# Nanobody variants against a Segatella RelE/ParE family toxin

The target is a type II toxin-antitoxin system RelE/ParE family toxin from Segatella.

Target sequence: MEIEWSLLASRQLNDVLDFVATEYGSITARKVFDKFDANVNSLLRNPNRGILDSDLSDSQFTVRHLQLFPNVLYYVVKGDSIIISAVMHYKQSPQTVYKTVMQSLERYR

Starting nanobody, numbered sequentially along the chain: QLQLVESGGGLVQAGGSMRLSCAASRNILIYDMGWHRQAPGKQRELVAKIDFLGTDYADSVKGRFTISRDNTKNTVYLQMNSLKVEDTAVYYCAAYLGSRGRTYWGQGTQVTVSS

All structures and binding outcomes here are computed predictions, and none comes from an experiment.

## Phenylalanine 52 to tryptophan, leucine 97 to methionine

This variant underperforms the starting design in silico. The binder's Phe52, in CDR2, lies against target Leu17, Ala29, Arg30 and Phe33, while its Leu97, in CDR3, grazes target Trp5, Phe33 and Asp37. The variant has no reliable placement, and neither mutation can be blamed alone.

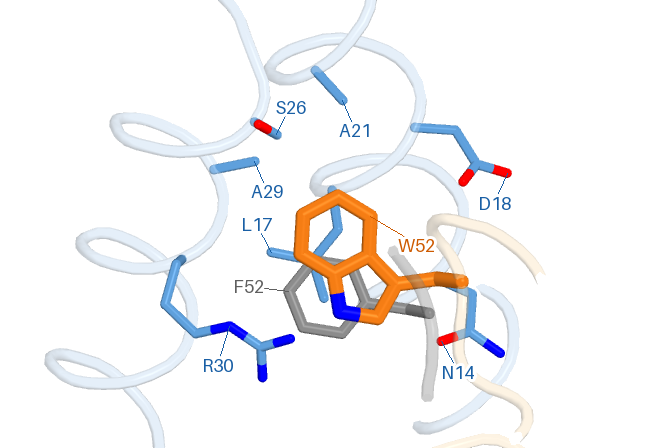
Phenylalanine 52 (gray) to tryptophan (orange), with target residues in blue, including Leu17, Ala29 and Arg30. Each close-up shows one of several predicted models, with close polar atoms joined by dashes; the text goes by what most predictions agree on, which may be fewer bonds.

## Serine 99 to glycine

Glycine here is predicted to weaken binding. The binder's Ser99, in CDR3, only brushes target Asp37, and the variant's position is uncertain. Contacts explain little, though glycine may loosen the loop.

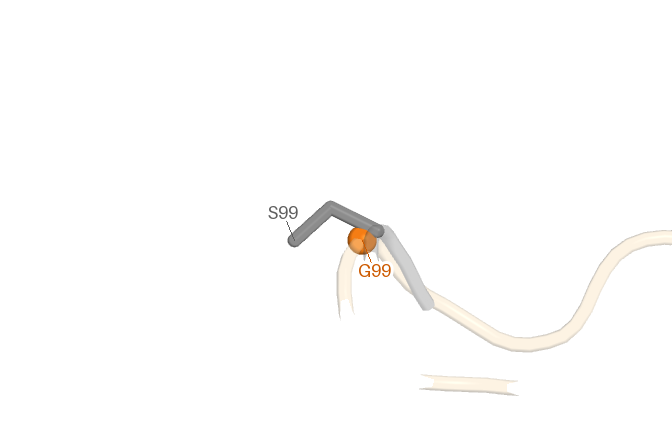
Serine 99 to glycine, with no target residue near enough to show.

## Asparagine 27 to aspartate

The aspartate variant comes out behind in the prediction. In CDR1, Asn27 hydrogen-bonds to the target's Trp5 backbone and Ser10 and rests against its Leu7. The new contacts are unresolved, but aspartate lacks the amide hydrogen-bond donor this site may need.

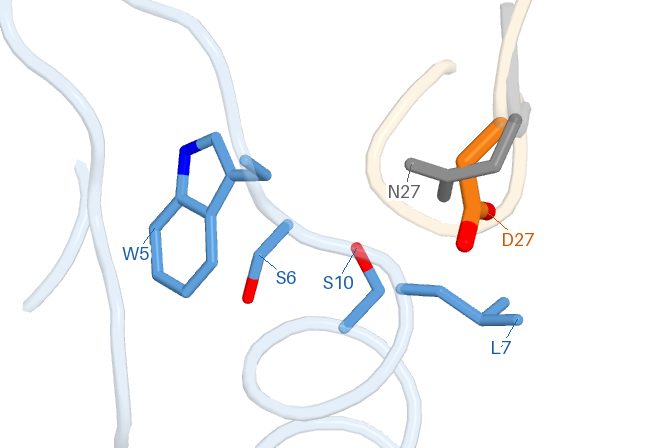
Asparagine 27 to aspartate, overlaid on the earlier pose beside target Trp5, Leu7 and Ser10.

## Phenylalanine 52 to tryptophan, arginine 100 to methionine

Predicted binding is weaker with this pair. The binder's Arg100, in CDR3, only skims target Asp37 and Asn41, and the variant cannot be placed with confidence. Both Trp52 variants lose, suggesting that the larger ring fits the Phe52 site poorly, although neither isolates it.

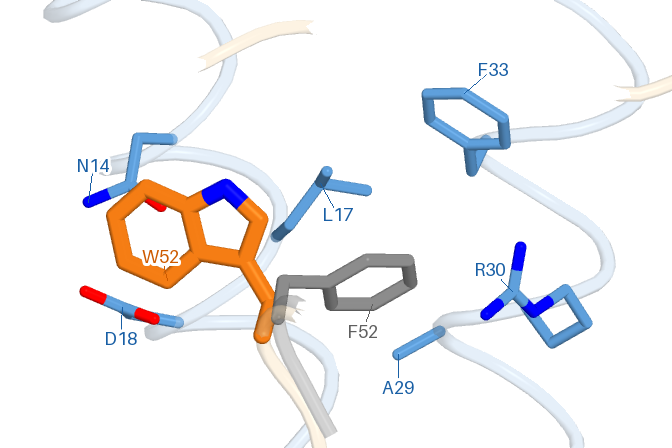
Phenylalanine 52 to tryptophan, overlaid on the earlier pose near target Leu17, Arg30 and Phe33.

## Leucine 29 to serine, leucine 53 to tryptophan

Together these mutations are predicted to be harmful. Leu29 in CDR1 meets target Ser10, Arg11 and Asn14, and Leu53 in CDR2 meets target Ser26 and Arg30. Without a dependable model of the variant, lost packing at 29 and crowding at 53 are both plausible.

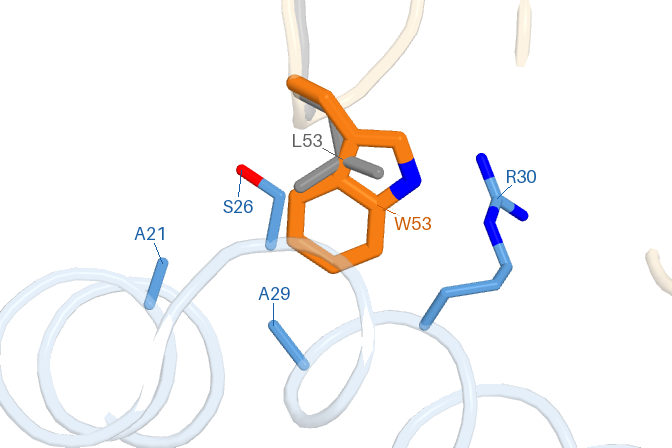
Leucine 53 to tryptophan, overlaid on the earlier pose near target Ser26 and Arg30.

## Aspartate 51 to glycine, leucine 53 to histidine

This CDR2 pair underperforms in silico. The binder's Asp51 forms a salt bridge with target Arg30 that glycine cannot make, and histidine puts a polar ring where Leu53 packs. Either could matter, as the new arrangement is uncertain.

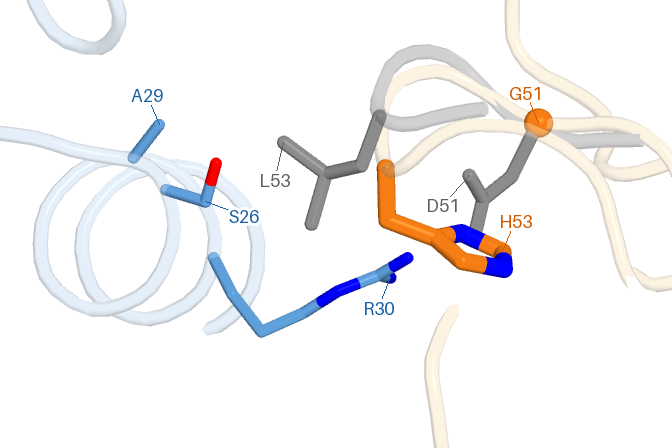
Aspartate 51 to glycine and leucine 53 to histidine, overlaid on the earlier pose near target Ser26 and Arg30.

## Asparagine 27 to glycine

Removing this side chain is predicted to weaken binding. No clear binding geometry emerges. As with aspartate, the likely cost is the amide that links CDR1 to target Trp5 and Ser10.

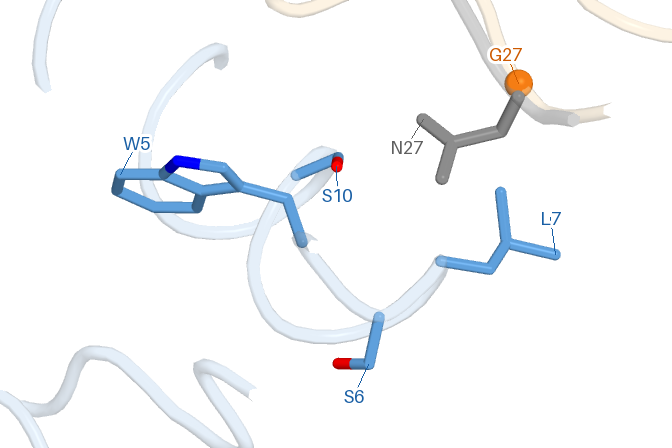
Asparagine 27 to glycine, overlaid on the earlier pose beside target Trp5 and Ser10.

## Leucine 97 to lysine

Lysine comes out behind in the prediction, leaving the starting design as the incumbent. The binder's Leu97 lightly touches target Trp5, Phe33 and Asp37. Lysine's contacts are undetermined, but its charge may cost more beside the aromatic rings than it gains from Asp37.

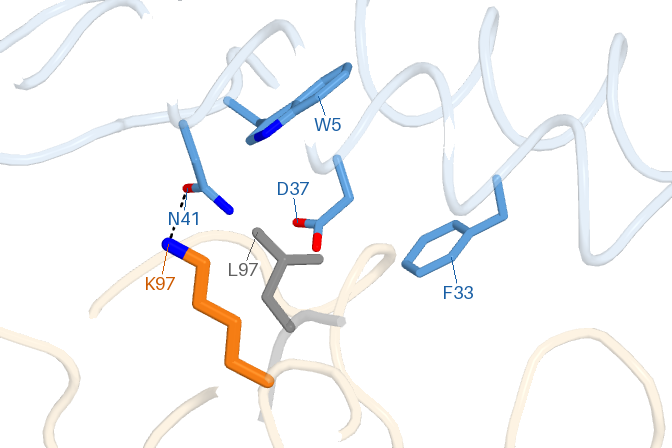
Leucine 97 to lysine, near target Trp5, Phe33 and Asp37.

## Leucine 29 to isoleucine, arginine 100 to leucine

This variant outperforms the starting design in silico and becomes the incumbent. The binder's Ile29 keeps the packing against target Ser10 and Asn14 but drops Arg11. Its Leu100 makes no lasting contact, whereas arginine grazes target Asp37 and Asn41. These changes do not explain the gain, and neither mutation can be credited alone.

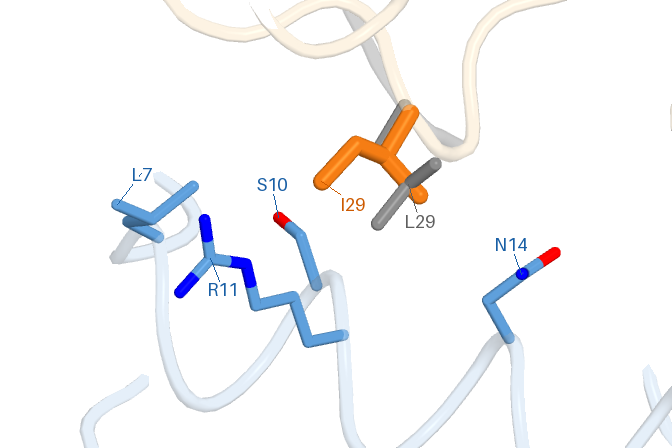
Leucine 29 to isoleucine, near target Ser10, Arg11 and Asn14.

## Leucine 97 to lysine, glycine 98 to isoleucine

Predicted binding is much weaker than the incumbent's. In CDR3, Leu97 makes slight contact with target Trp5 and Phe33, and Gly98 with target Asp37, but the variant has no trustworthy placement. Lysine is already unfavorable alone, and a branched residue at 98 may also strain the loop.

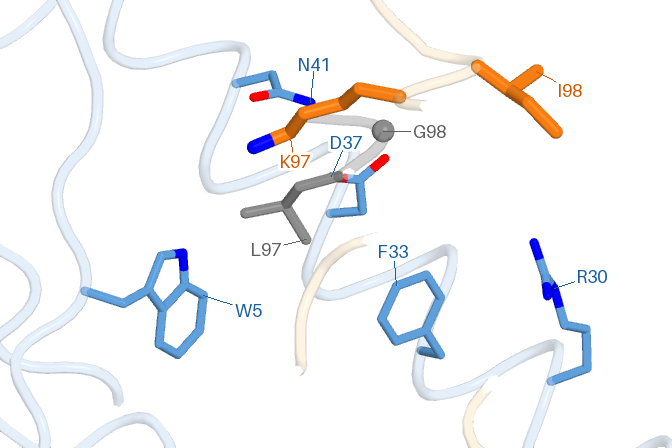
Leucine 97 to lysine and glycine 98 to isoleucine, near target Trp5, Phe33 and Asp37.

## Aspartate 32 to glutamate

This CDR1 mutation is predicted to be helpful and is carried forward. The binder's Asp32 forms a salt bridge with target Arg30 in the starting design but hardly reaches it once Ile29 and Leu100 are present. Glu32 has no persistent target contact, so the benefit may be indirect.

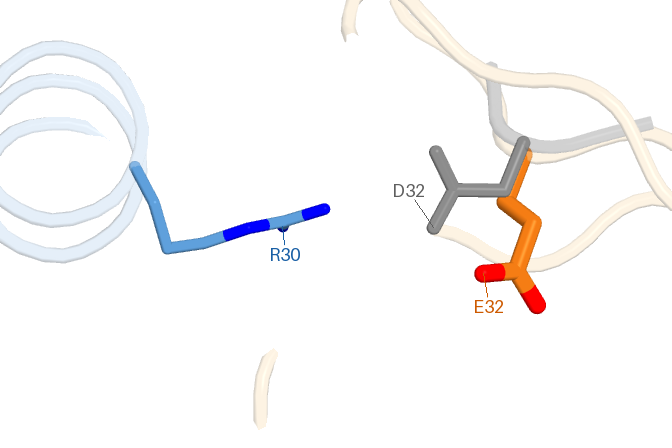
Aspartate 32 to glutamate, with target Arg30.

## Glycine 98 to histidine

Histidine falls far behind the new incumbent in the prediction. The binder's Gly98 now hydrogen-bonds through its backbone to target Asp37. A bulky ring may disturb that close approach, though the variant's geometry is too uncertain to tell.

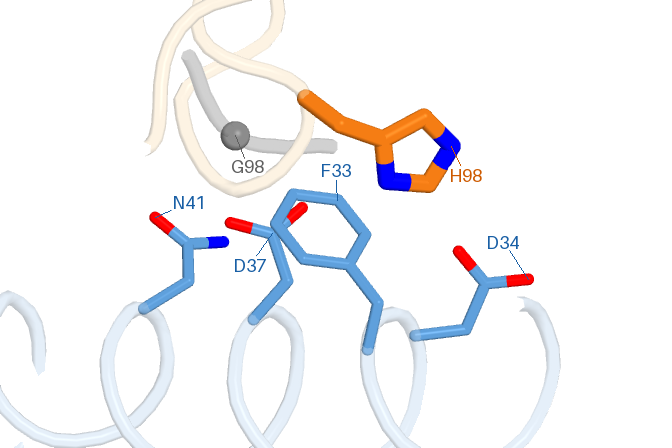
Glycine 98 to histidine, near target Phe33, Asp34 and Asp37.

## Leucine 97 to tyrosine, serine 99 to arginine

The pair underperforms the incumbent in silico. The binder's Leu97 rests on target Phe33, whereas Tyr97 packs against and hydrogen-bonds to target Trp5. Arg99 keeps serine's backbone hydrogen bond to target Asp37 and adds packing and a salt bridge with target Asp34. The added contacts do not account for the loss, although giving up Phe33 may contribute.

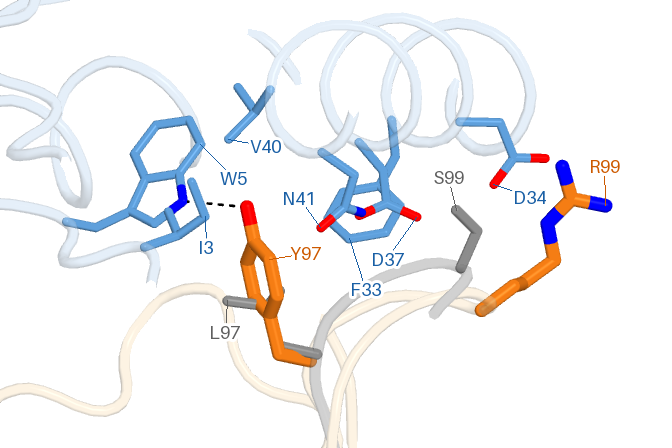
Leucine 97 to tyrosine and serine 99 to arginine, near target Trp5, Phe33, Asp34 and Asp37.

## Phenylalanine 52 to tyrosine, leucine 53 to isoleucine

These mutations are predicted to weaken binding greatly. The binder's Phe52 and Leu53 together cover target Leu17, Ser26, Ala29, Arg30 and Phe33, and the variant finds no convincing fit. This largely nonpolar patch may reject the added hydroxyl, the shifted branch or both.

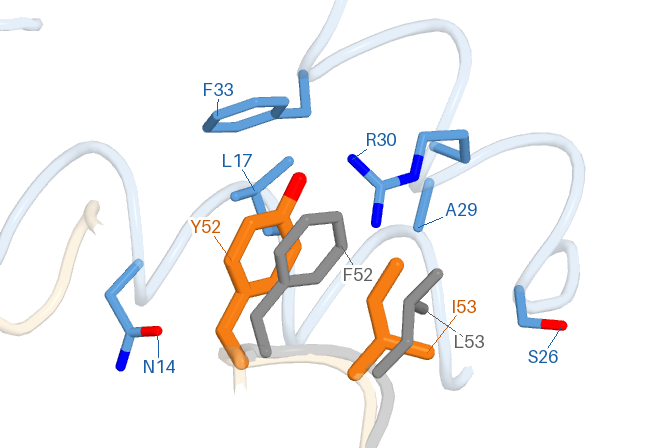
Phenylalanine 52 to tyrosine and leucine 53 to isoleucine, overlaid on the earlier pose near target Leu17, Ser26 and Phe33.

## Aspartate 51 to glutamate

With glutamate, predicted binding is far weaker. The binder's Asp51 pairs with target Arg30, while Glu51 cannot be located reliably. Because the charge is unchanged, the salt bridge probably depends on aspartate's shorter reach.

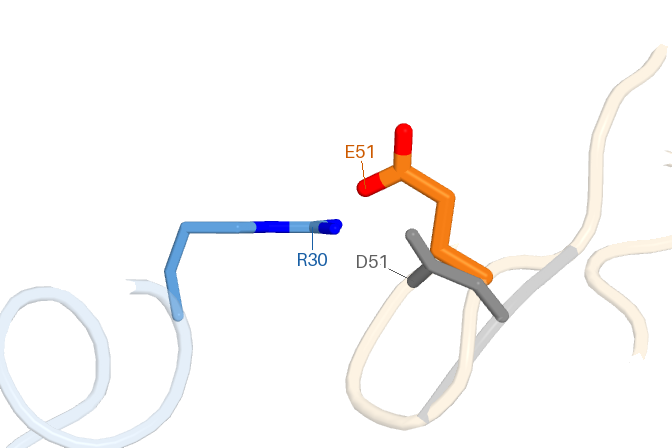
Aspartate 51 to glutamate, overlaid on the earlier pose beside target Arg30.

## Isoleucine 29 to phenylalanine, glycine 98 to serine

This combination is predicted to be very harmful. Like isoleucine, the binder's Phe29 lies against target Ser10 and Asn14, but neighboring Ile30 loses its packing with target Leu13. Ser98 lacks glycine's backbone hydrogen bond to target Asp37 and only brushes that residue and Asp34. Either loop could be responsible.

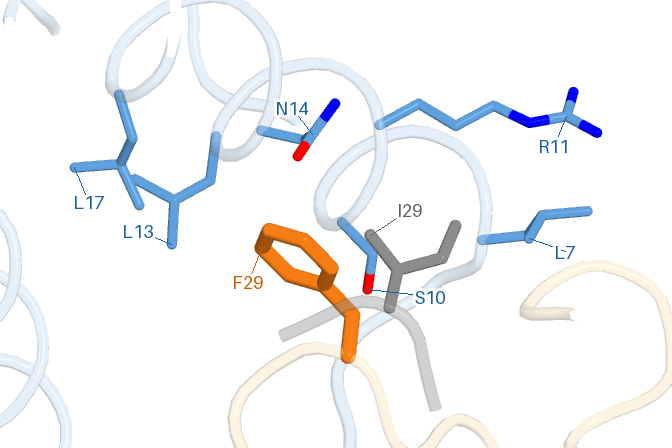
Isoleucine 29 to phenylalanine, near target Ser10, Leu13 and Asn14.

## Glycine 98 to asparagine

Asparagine is predicted to strengthen binding and is retained. The binder's Asn98 preserves the backbone hydrogen bond to target Asp37 and also packs against that residue. Nearby, binder Leu97 gains packing with target Asp37, and binder Ser99 with target Ile3, suggesting that asparagine seats CDR3 more closely.

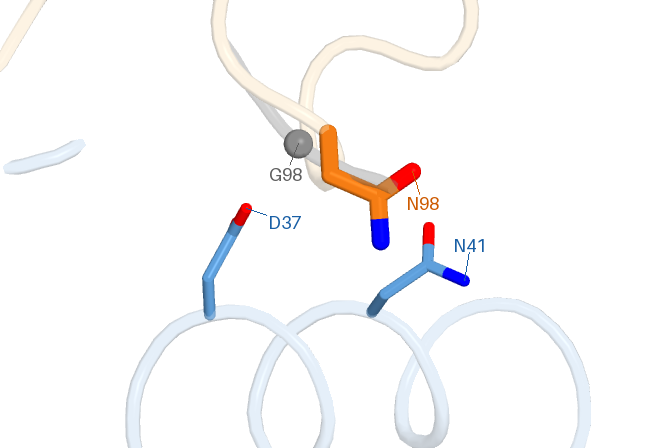
Glycine 98 to asparagine, near target Asp37 and Asn41.

## The resulting design and the target's preferences

The best design combines leucine 29 to isoleucine, aspartate 32 to glutamate, glycine 98 to asparagine and arginine 100 to leucine. It comes out far ahead of the start in the prediction, and its interface is modelled with moderate confidence.

Final nanobody: QLQLVESGGGLVQAGGSMRLSCAASRNIIIYEMGWHRQAPGKQRELVAKIDFLGTDYADSVKGRFTISRDNTKNTVYLQMNSLKVEDTAVYYCAAYLNSLGRTYWGQGTQVTVSS

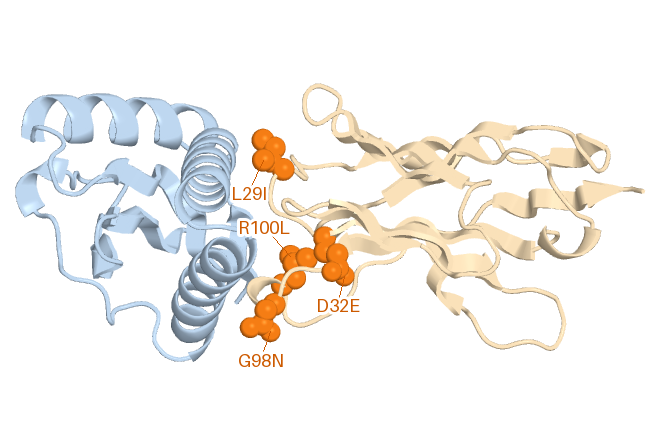
The final complex, with the target pale blue, the binder pale orange and the mutated side chains as orange spheres.

In CDR1, the predictions favor an amide at 27 for the target's Trp5 backbone and Ser10, over aspartate or glycine. Aliphatic Ile29 and Ile30 cover the target helix around Ser10, while binder Arg26 and framework Gln1 make polar contacts with target Glu2. Glutamate is preferred to aspartate at 32, despite lacking a steady contact.

In CDR2, they favor a short acid at 51 for target Arg30, with nonpolar Phe52 and Leu53 beside it. Glutamate at 51 is strongly disfavored, and every variant with a larger or more polar residue at 52 or 53 loses, though each carries a second mutation.

In CDR3, they favor leucine at 97 against target Phe33, followed by Asn98 and Ser99, whose backbones hydrogen-bond to target Asp37. Leu100 is supported only in combination with Ile29. Lysine at 97, histidine at 98 and glycine at 99 each weaken predicted binding and are best avoided.